Mutations in a helical minibinder modelled against a PIN domain protein

Target, a PIN domain-containing protein from Candidatus Roizmanbacteria (possibly one domain of it): MKNTKKKIVVDSSVAVKWINSLDEDYLDKADKLIKDVQNSNIDLIMPELAKYEIGNALLNKQLSLEQLQTTLEDFYTLPISYFSEDKELSLSTAELAQKYQITYYDASFIALAAKLKASLITDNPKHQKKSIKEIEVFLLKDYR

Starting minibinder, 72 residues: SEEDARKRRKVAKWLARMIAKIEAAIAERRRRAGGGRLSRRDREKNEKHLERLERLREMYPEVLEQLRREAQ

The predicted pose of the binder on its target:
């Protein structure tokens, strides 16, 4: 019998908001996500590329070195499984990037979600507005 | 399963880091409330956020302790 656990690919924008949740309106959504992982209701997933995107995003926030390193440590405590790109995934990513006229980086999240039969959670309304057919896309504010 | 156990250990690490930060977060929200410069809307948002922080301050240590016991 197939595992009924829901798989969700996490956009980098959501991860950034999650690690800042004590200072943001999304504290209850962050708490809900943690509870759902704790209860084995969901699997949270990111491509390995996300590690570089998070590092670059945090670098641009004008943090001290100590603050930057502490925030990166917080990011690595998130209960996320990471997936590496391979040829099959790369070819799929390229197709989706051209189809939806988005960056290769953005398409890599979508391609991974499609491969794993996962949804994508994002904090960027532009991603939802693209009406991507291959996967279901949710905004963080709508996570239940 | 072993994967589920690994993810619960990550949840425990995340909770420990949140617990370590939550008193400072509460103090900052109380400082904003005491400053007298917030609009009514911003005051209401600050109060709701403070209430959530205070609830998590009570809840998270208990959840963390339970997760650590399950790991033994």
């Amino acid at each position: 019998m197939k595992n009924t656990k829901k798989k969700i690919v996490v956009d980098s924008s959501v991860a950034v908001k999650w690690i800042n949740s004590l200072d943001e309106d999304y504290l209850d959504k962050a708490d809900k996500l943690i509870k759902d992982v704790q209860n084995s209701n969901i699997d949270l997933i990111m491509p390995e590329l996300a590690k570089y995107e998070i590092g670059n995003a945090l670098l641009n926030k004008q943090l001290s070195l100590e603050q930057l390193q502490t925030t990166l440590e917080d990011f690595y405590t998130l209960p996320i499984s990471y997936f590496s790109e391979d040829k099959e995934l790369s070819l799929s990513t390229a197709e989706l990037a051209q189809k939806y006229q988005i960056t290769y980086y953005d398409a890599s999240f979508i391609a991974l979600a499609a491969k794993l039969k996962a949804s994508l959670i994002t904090d960027n309304p532009k991603h939802q507005k693209k009406s991507i057919k291959e996967i279901e896309v949710f905004l963080l504010k709508d996570y239940r | 399963s072993e994967e589920d156990a690994r993810k619960r250990r990550k949840v425990a690490k995340w909770l420990a880091r949140m617990i370590a930060k939550i008193e400072a977060a509460i103090a900052e929200r109380r400082r904003r409330a005491g400053g007298g410069r917030l609009s009514r809307r911003d005051r209401e948002k600050n109060e709701k956020h403070l209430e959530r922080l205070e609830r998590l301050r009570e809840m998270y240590p208990e959840v963390l302790e339970q997760l650590r016991r399950e790991a033994q």

The site was a largely helical surface of the target. Its nonpolar residues, including Trp18, Leu22, Leu27, Ile34, Val37, Leu78 and Pro79, were accompanied by the acidic Asp28, Asp31, Glu73 and Asp74. The binder's first helix ran from target Lys5 and Asp43 past Trp18 to Leu22, and its second lay along the stretch from Leu22 to Gln38. All structures and binding effects described here were computed, and none was measured. Each variant was made from the best binder so far, called the template, and compared with it.

Variant 1, Ala71Leu, ranked better than the starting design. Position 71 lies near the end of the second helix, and neither side chain made a lasting contact with the target, so the contacts did not explain the gain. Leu71 was carried into the template.

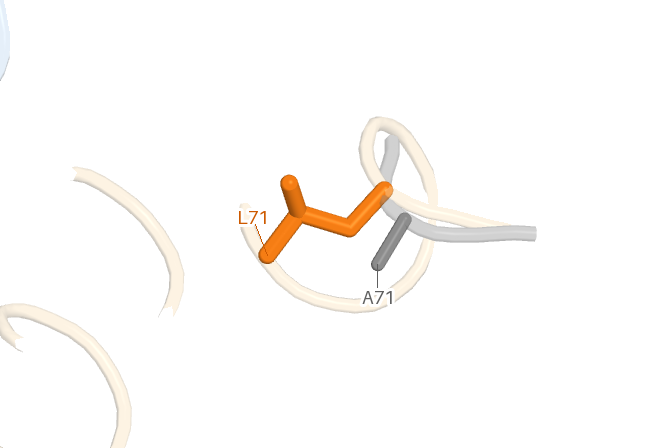
Ala71Leu, with no target residue near enough to draw; in the close-ups, old side chains are gray, new ones orange and target residues blue. These views use one predicted model apiece and draw its polar contacts as dashes; the description keeps to bonds found in a majority of the models.

Variant 2, Met59Phe, greatly reduced predicted binding. Met59, in the second helix, had only grazed target Asp31 and Lys35. The phenylalanine rested against Lys35, but binder Lys21 and Leu53 lost their packing with target Leu22 and Leu27, respectively. A rigid ring may fit this polar edge less easily than a flexible methionine.

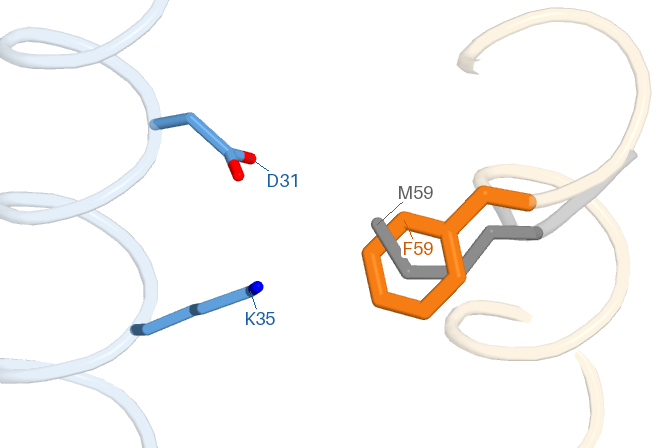
Met59Phe beside target Asp31 and Lys35.

Variant 3, Lys21Arg + His49Asn, was disfavored by the calculation. In the first helix, Arg21 still touched target Leu22 and reached Ile19 and its backbone, but lacked the lysine's salt bridge to target Asp74. In the second, Asn49 exchanged the histidine's contacts with the target's Leu22 backbone and Leu27 for contacts with Glu24. Either change could have been responsible.

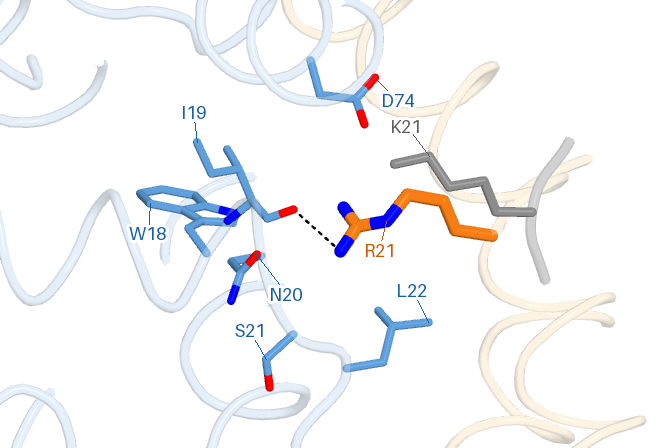
Lys21Arg with target Ile19, Leu22, Asp74 and their neighbors.

Variant 4, Arg8Val + Lys10His, had much lower predicted affinity. Both positions are early in the first helix. Valine cannot donate the side-chain hydrogen bond that Arg8 had made to the backbone of target Gln38, and it found no other partner. His10 kept the lysine's contacts with the target's Tyr76 backbone and Pro79, but lost the hydrogen bond to Leu78. The two effects could not be separated.

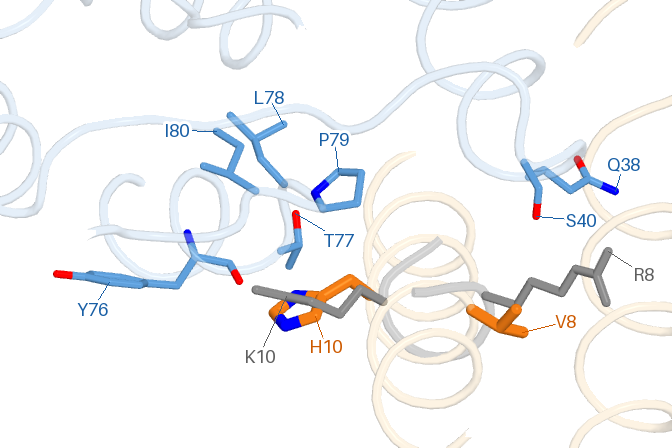
Arg8Val and Lys10His near target Gln38, Tyr76, Leu78 and Pro79.

Variant 5, Lys13Tyr + Lys21Gln, ranked far worse, and the binder could not be placed reliably. In the template, Lys13 of the first helix had lain against target Thr77, and Lys21 had paired with target Asp74. Neutral glutamine cannot form that salt bridge, although the bulky tyrosine may also have contributed.

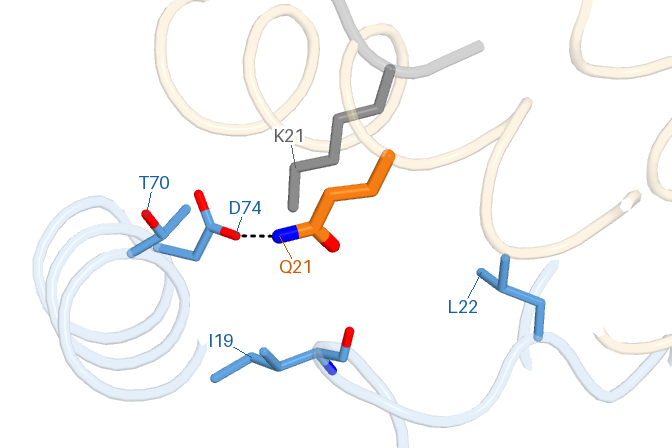
Lys21Gln with target Ile19, Leu22, Thr70 and Asp74.

Variant 6, Lys10Arg + Tyr60Phe, was strongly disfavored and gave no dependable model of the complex. Phenylalanine lacks the hydroxyl through which Tyr60, in the second helix, had hydrogen-bonded to target Asp31. Arginine kept the charge at position 10 but offered the target's Tyr76 and Leu78 backbone a broader group. Neither mutation was tested alone.

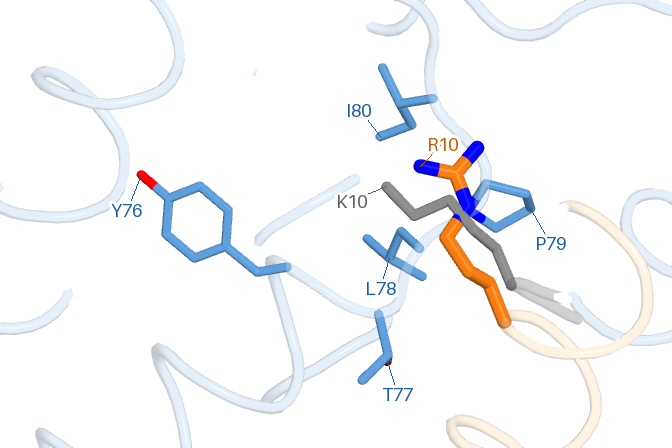
Lys10Arg beside the target segment from Tyr76 to Ile80.

For variant 7, Trp14Ser + Arg29His, predicted binding was sharply reduced and the binding mode was uncertain. Trp14, in the first helix, had been seated among target Trp18, Ile19, Ile34, Asp74, Thr77 and Leu78, and serine would leave most of that largely nonpolar space empty. This was a plausible cause, but Arg29 and its hydrogen bond to the backbone of target Asp23 were replaced at the same time.

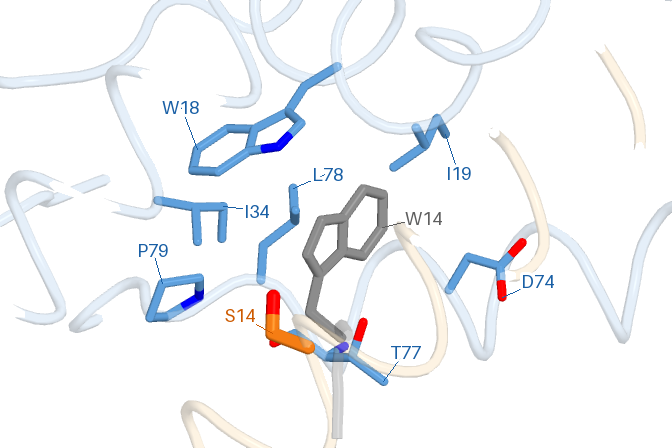
Trp14Ser, overlaid on the template's pose, among target Trp18, Ile19, Ile34 and Leu78.

Variant 8, Met18Arg, was inferior by the score. The methionine, in the first helix, had leaned on target Leu22. Arginine kept that contact, touched target Trp18, hydrogen-bonded to the backbone of target Lys17 and formed a salt bridge with Asp31. However, binder Trp14 lost contact with target Ile19, and binder Arg17 no longer packed against Glu73 and Asp74. The new polar bonds may not have repaid the cost of putting a charge in partly nonpolar surroundings.

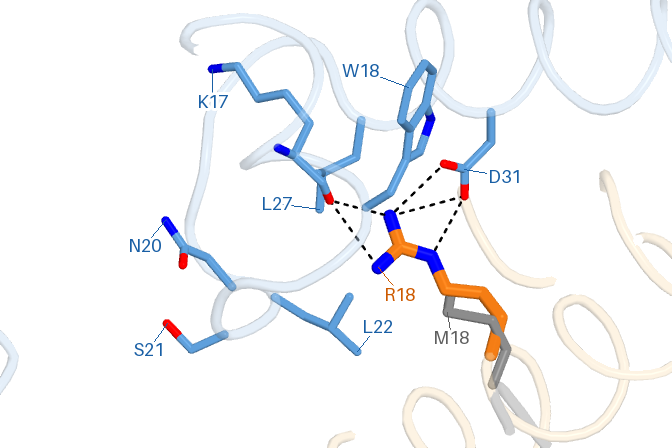
Met18Arg with target Lys17, Trp18, Leu22 and Asp31.

Variant 9, Lys10Arg + Arg17Ser, ranked much worse, with no trustworthy placement of the binder. From the first helix, Arg17 had formed salt bridges with target Glu73 and Asp74 and a hydrogen bond to the Thr70 backbone. Serine has neither the reach nor the charge for this, though the effect could not be distinguished from that of Lys10Arg.

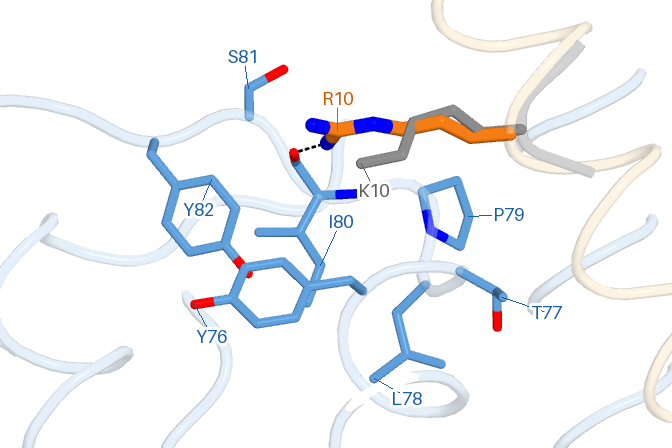
Lys10Arg alongside target Tyr76 through Tyr82.

Variant 10, Met18Arg + His49Phe, was far inferior by the score, and its orientation on the target was unresolved. Met18Arg had already been disfavored alone. Phenylalanine at 49 might preserve the packing with target Leu27, but could not reproduce the histidine's hydrogen bond to the Leu22 backbone, which may have added to the penalty.

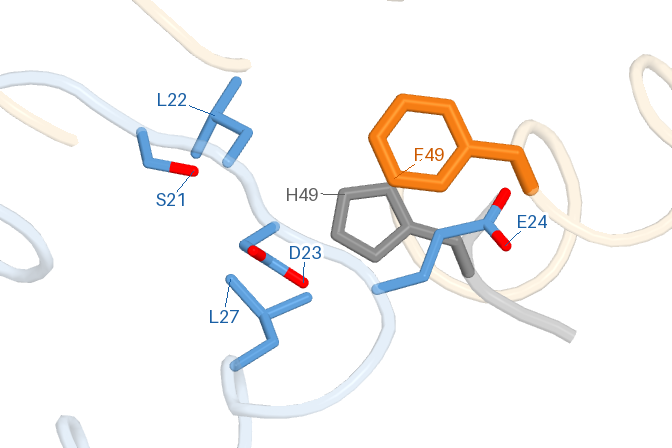
His49Phe near target Leu22, Asp23, Glu24 and Leu27.

With variant 11, Lys10Glu + Leu67Lys, predicted affinity was much lower and no convincing complex emerged. Glutamate cannot donate hydrogen bonds to the backbone carbonyls of target Tyr76 and Leu78, as lysine could. Leu67, late in the second helix, had only brushed target Gln38, so position 10 seemed the likelier cause, without being isolated.

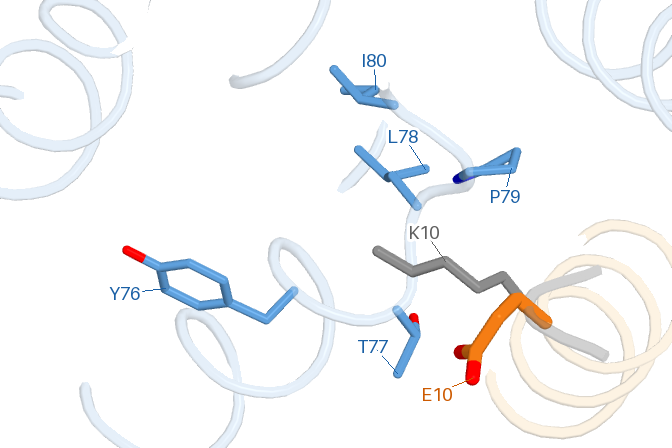
Lys10Glu facing target Tyr76, Leu78 and Pro79.

Variant 12, Trp14Tyr + Gln66Glu, improved predicted binding. Tyr14 gave up the tryptophan's contacts with target Ile19, Asp74 and Thr77, but stayed against Trp18, Ile34 and Leu78 and added a hydrogen bond to Trp18. Binder Lys7 also gained a hydrogen bond to target Ser81. Position 66, in the second helix, had no persistent target contact before or after. A ring that both fills the pocket and offers a polar partner could explain the gain, but a contribution from Glu66 was not excluded. Both mutations entered the template.

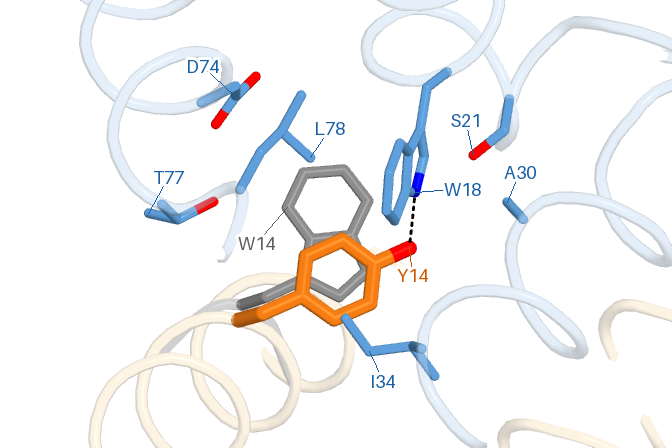
Trp14Tyr among target Trp18, Ile34, Leu78 and neighboring residues.

Variant 13, Lys45Trp, was heavily disfavored by the calculation, which could not settle on a binding mode. Lys45, in the second helix, had made only glancing contact with target Asp25, which hardly accounted for so large an effect. Losing a positive charge near an acidic loop, or adding bulk there, may have mattered.

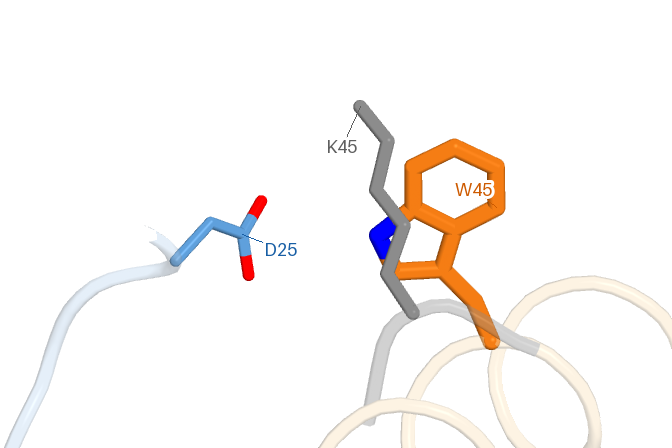
Lys45Trp, overlaid on the template's pose, next to target Asp25.

Variant 14, Met59Phe + Val63Leu, ranked worse. Phe59 lay against target Lys35, as methionine did in this template, and Leu63, a turn further along, made fuller contact with target Gln38 than valine had. The contacts did not explain the decline, although it agreed with the earlier result for Met59Phe.

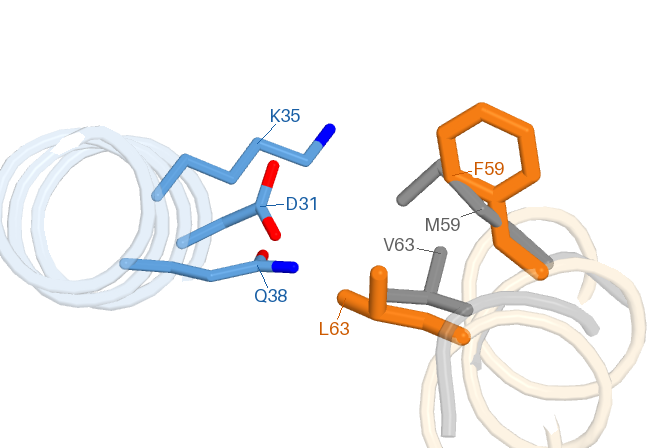
Met59Phe and Val63Leu with target Asp31, Lys35 and Gln38.

Variant 15, Met59Phe + Leu67Ser, markedly reduced predicted binding. The side chain at 59 moved from target Lys35 to Asp31, and the small Ser67 scarcely reached target Gln38, against which leucine now rested in the template. Binder Lys7 and Val11 also lost their contacts with target Ser81 and Val37, respectively, suggesting that the disturbance spread to the first helix.

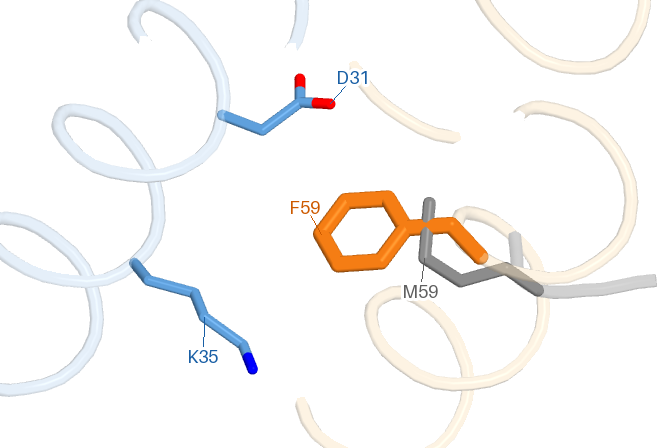
Met59Phe near target Asp31 and Lys35, with the template overlaid on the variant's pose.

Variant 16, Asp4Glu + Lys10Asn, left predicted binding essentially unchanged. Glu4, near the start of the first helix, preserved the salt bridge with target Lys5 but approached the like-charged Asp43. Asn10 retained the hydrogen bond to the target's Leu78 backbone and the contact with Pro79, and also touched Thr77. A neutral donor could evidently serve at position 10, at least alongside Glu4. The template was kept.

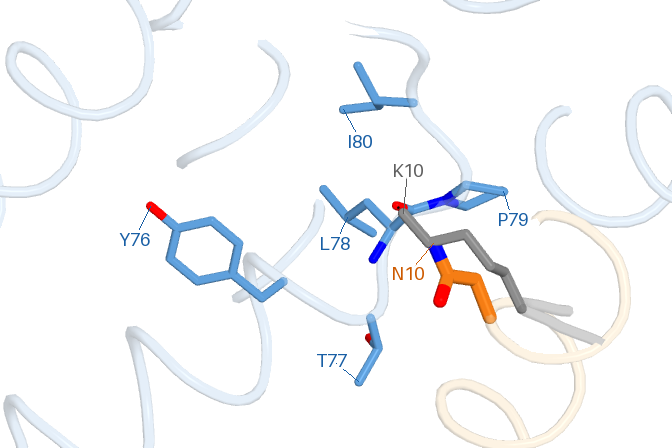
Lys10Asn with target Thr77, Leu78 and Pro79.

Variant 17, Lys13Gln + Lys21Thr, ranked far below the template. Gln13 still met target Thr77 and Thr21 still met target Leu22, but the salt bridge to Asp74 was gone, as was the hydrogen bond from binder Arg29 to target Asp23. Every replacement of Lys21 had removed or precluded this salt bridge and ranked worse, though always together with another mutation.

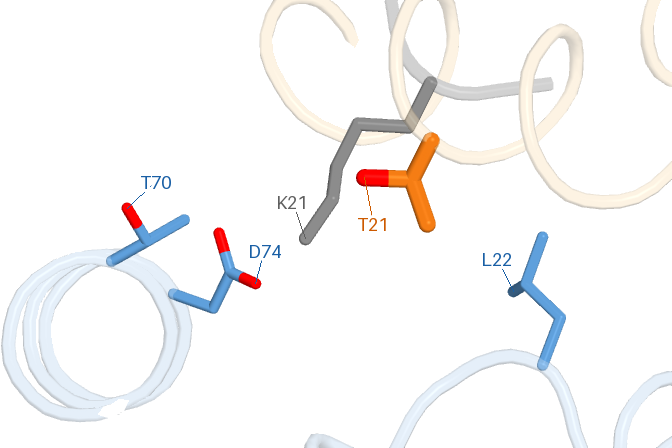
Lys21Thr with target Leu22, Thr70 and Asp74.

Variant 18, Lys10Asn + Met18Arg, gave much lower predicted affinity. The binder shifted on the target. Arg18 left target Leu22 for a salt bridge with Asp31 and hydrogen bonds to the Lys17 and Trp18 backbone, while Asn10 touched only target Thr77. New salt bridges from binder Arg29 and Arg52 to target Asp23 and Asp25 did not compensate. Since Asn10 had been tolerated before, Arg18 was the likelier cause.

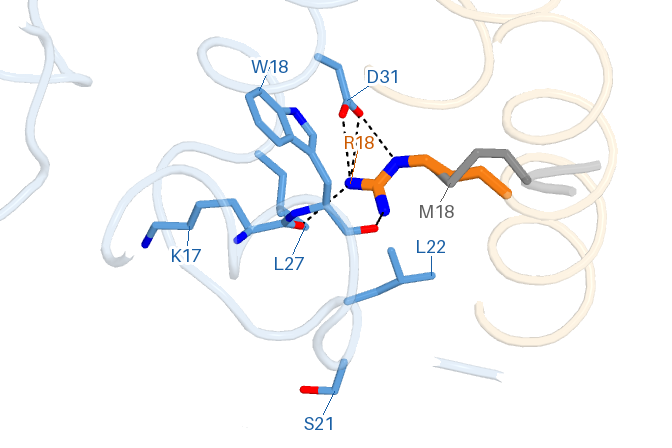
Met18Arg among target Lys17, Trp18, Leu22 and Asp31.

Variant 19, Met18Arg, now alone on the Tyr14 template, was strongly disfavored. Arginine again engaged target Asp31 and the Lys17 backbone at the expense of Leu22, and binder Lys7 and Arg8 lost their hydrogen bonds to target Ser81 and Gln38. As on the earlier template, a new salt bridge here came with losses elsewhere along the first helix.

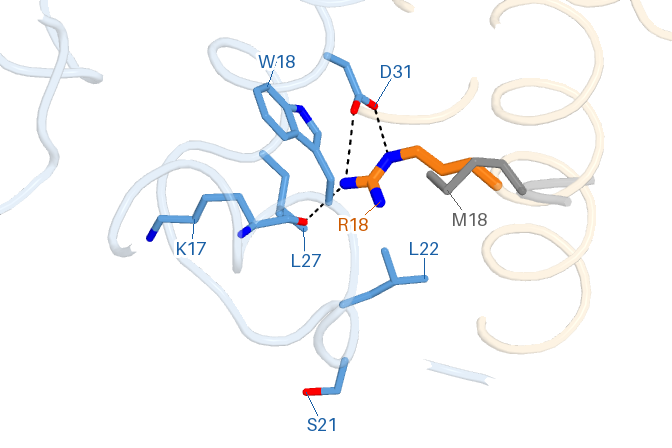
Met18Arg with target Lys17, Ser21, Leu22 and Asp31.

The best design overall was variant 12, which carried Trp14Tyr + Gln66Glu + Ala71Leu. It ranked far better than the starting design, and its interface was predicted with confidence.

Final minibinder: SEEDARKRRKVAKYLARMIAKIEAAIAERRRRAGGGRLSRRDREKNEKHLERLERLREMYPEVLEELRRELQ

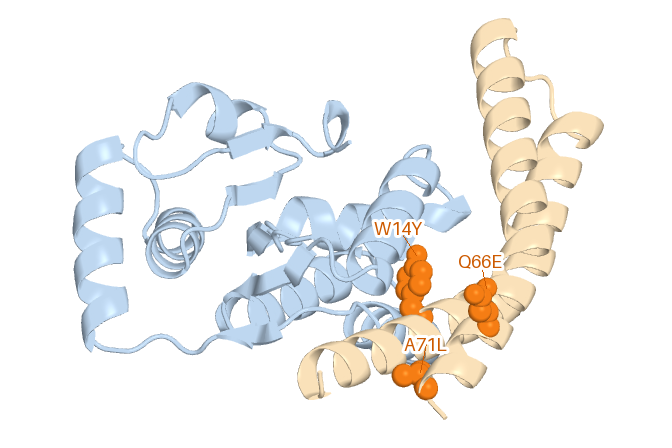
The final complex, with the target pale blue, the binder pale orange and side chains that differ from the start shown as orange spheres.

Taken together, the predictions favored a binder that covered the target's nonpolar patch and met the surrounding acids with suitable partners. At the center was an aromatic residue at binder position 14, tyrosine in the best design, against target Trp18, Ile34 and Leu78. Binder Val11 covered target Val37 and Pro79, while Met18, Leu53 and Leu56 covered Leu22 and Leu27. Long basic side chains at 17 and 21 met target Glu73 and Asp74, and Arg52 and Arg55 met Asp28. Hydrogen-bond donors at 8, 10, 29 and 49 engaged the target backbone, with lysine or asparagine serving at 10, and Tyr60 bonded to target Asp31. Support for these roles came mostly from paired mutations or modelled contacts alone. Leucine was favored at 71, for reasons the interface did not reveal.

The clearest substitutions to avoid, each disfavored on its own, were arginine at 18, phenylalanine at 59 and tryptophan at 45. With less certainty, the predictions also argued against a small residue at 14 or 17, an acid at 10 and any replacement of Lys21 that gave up its salt bridge to target Asp74.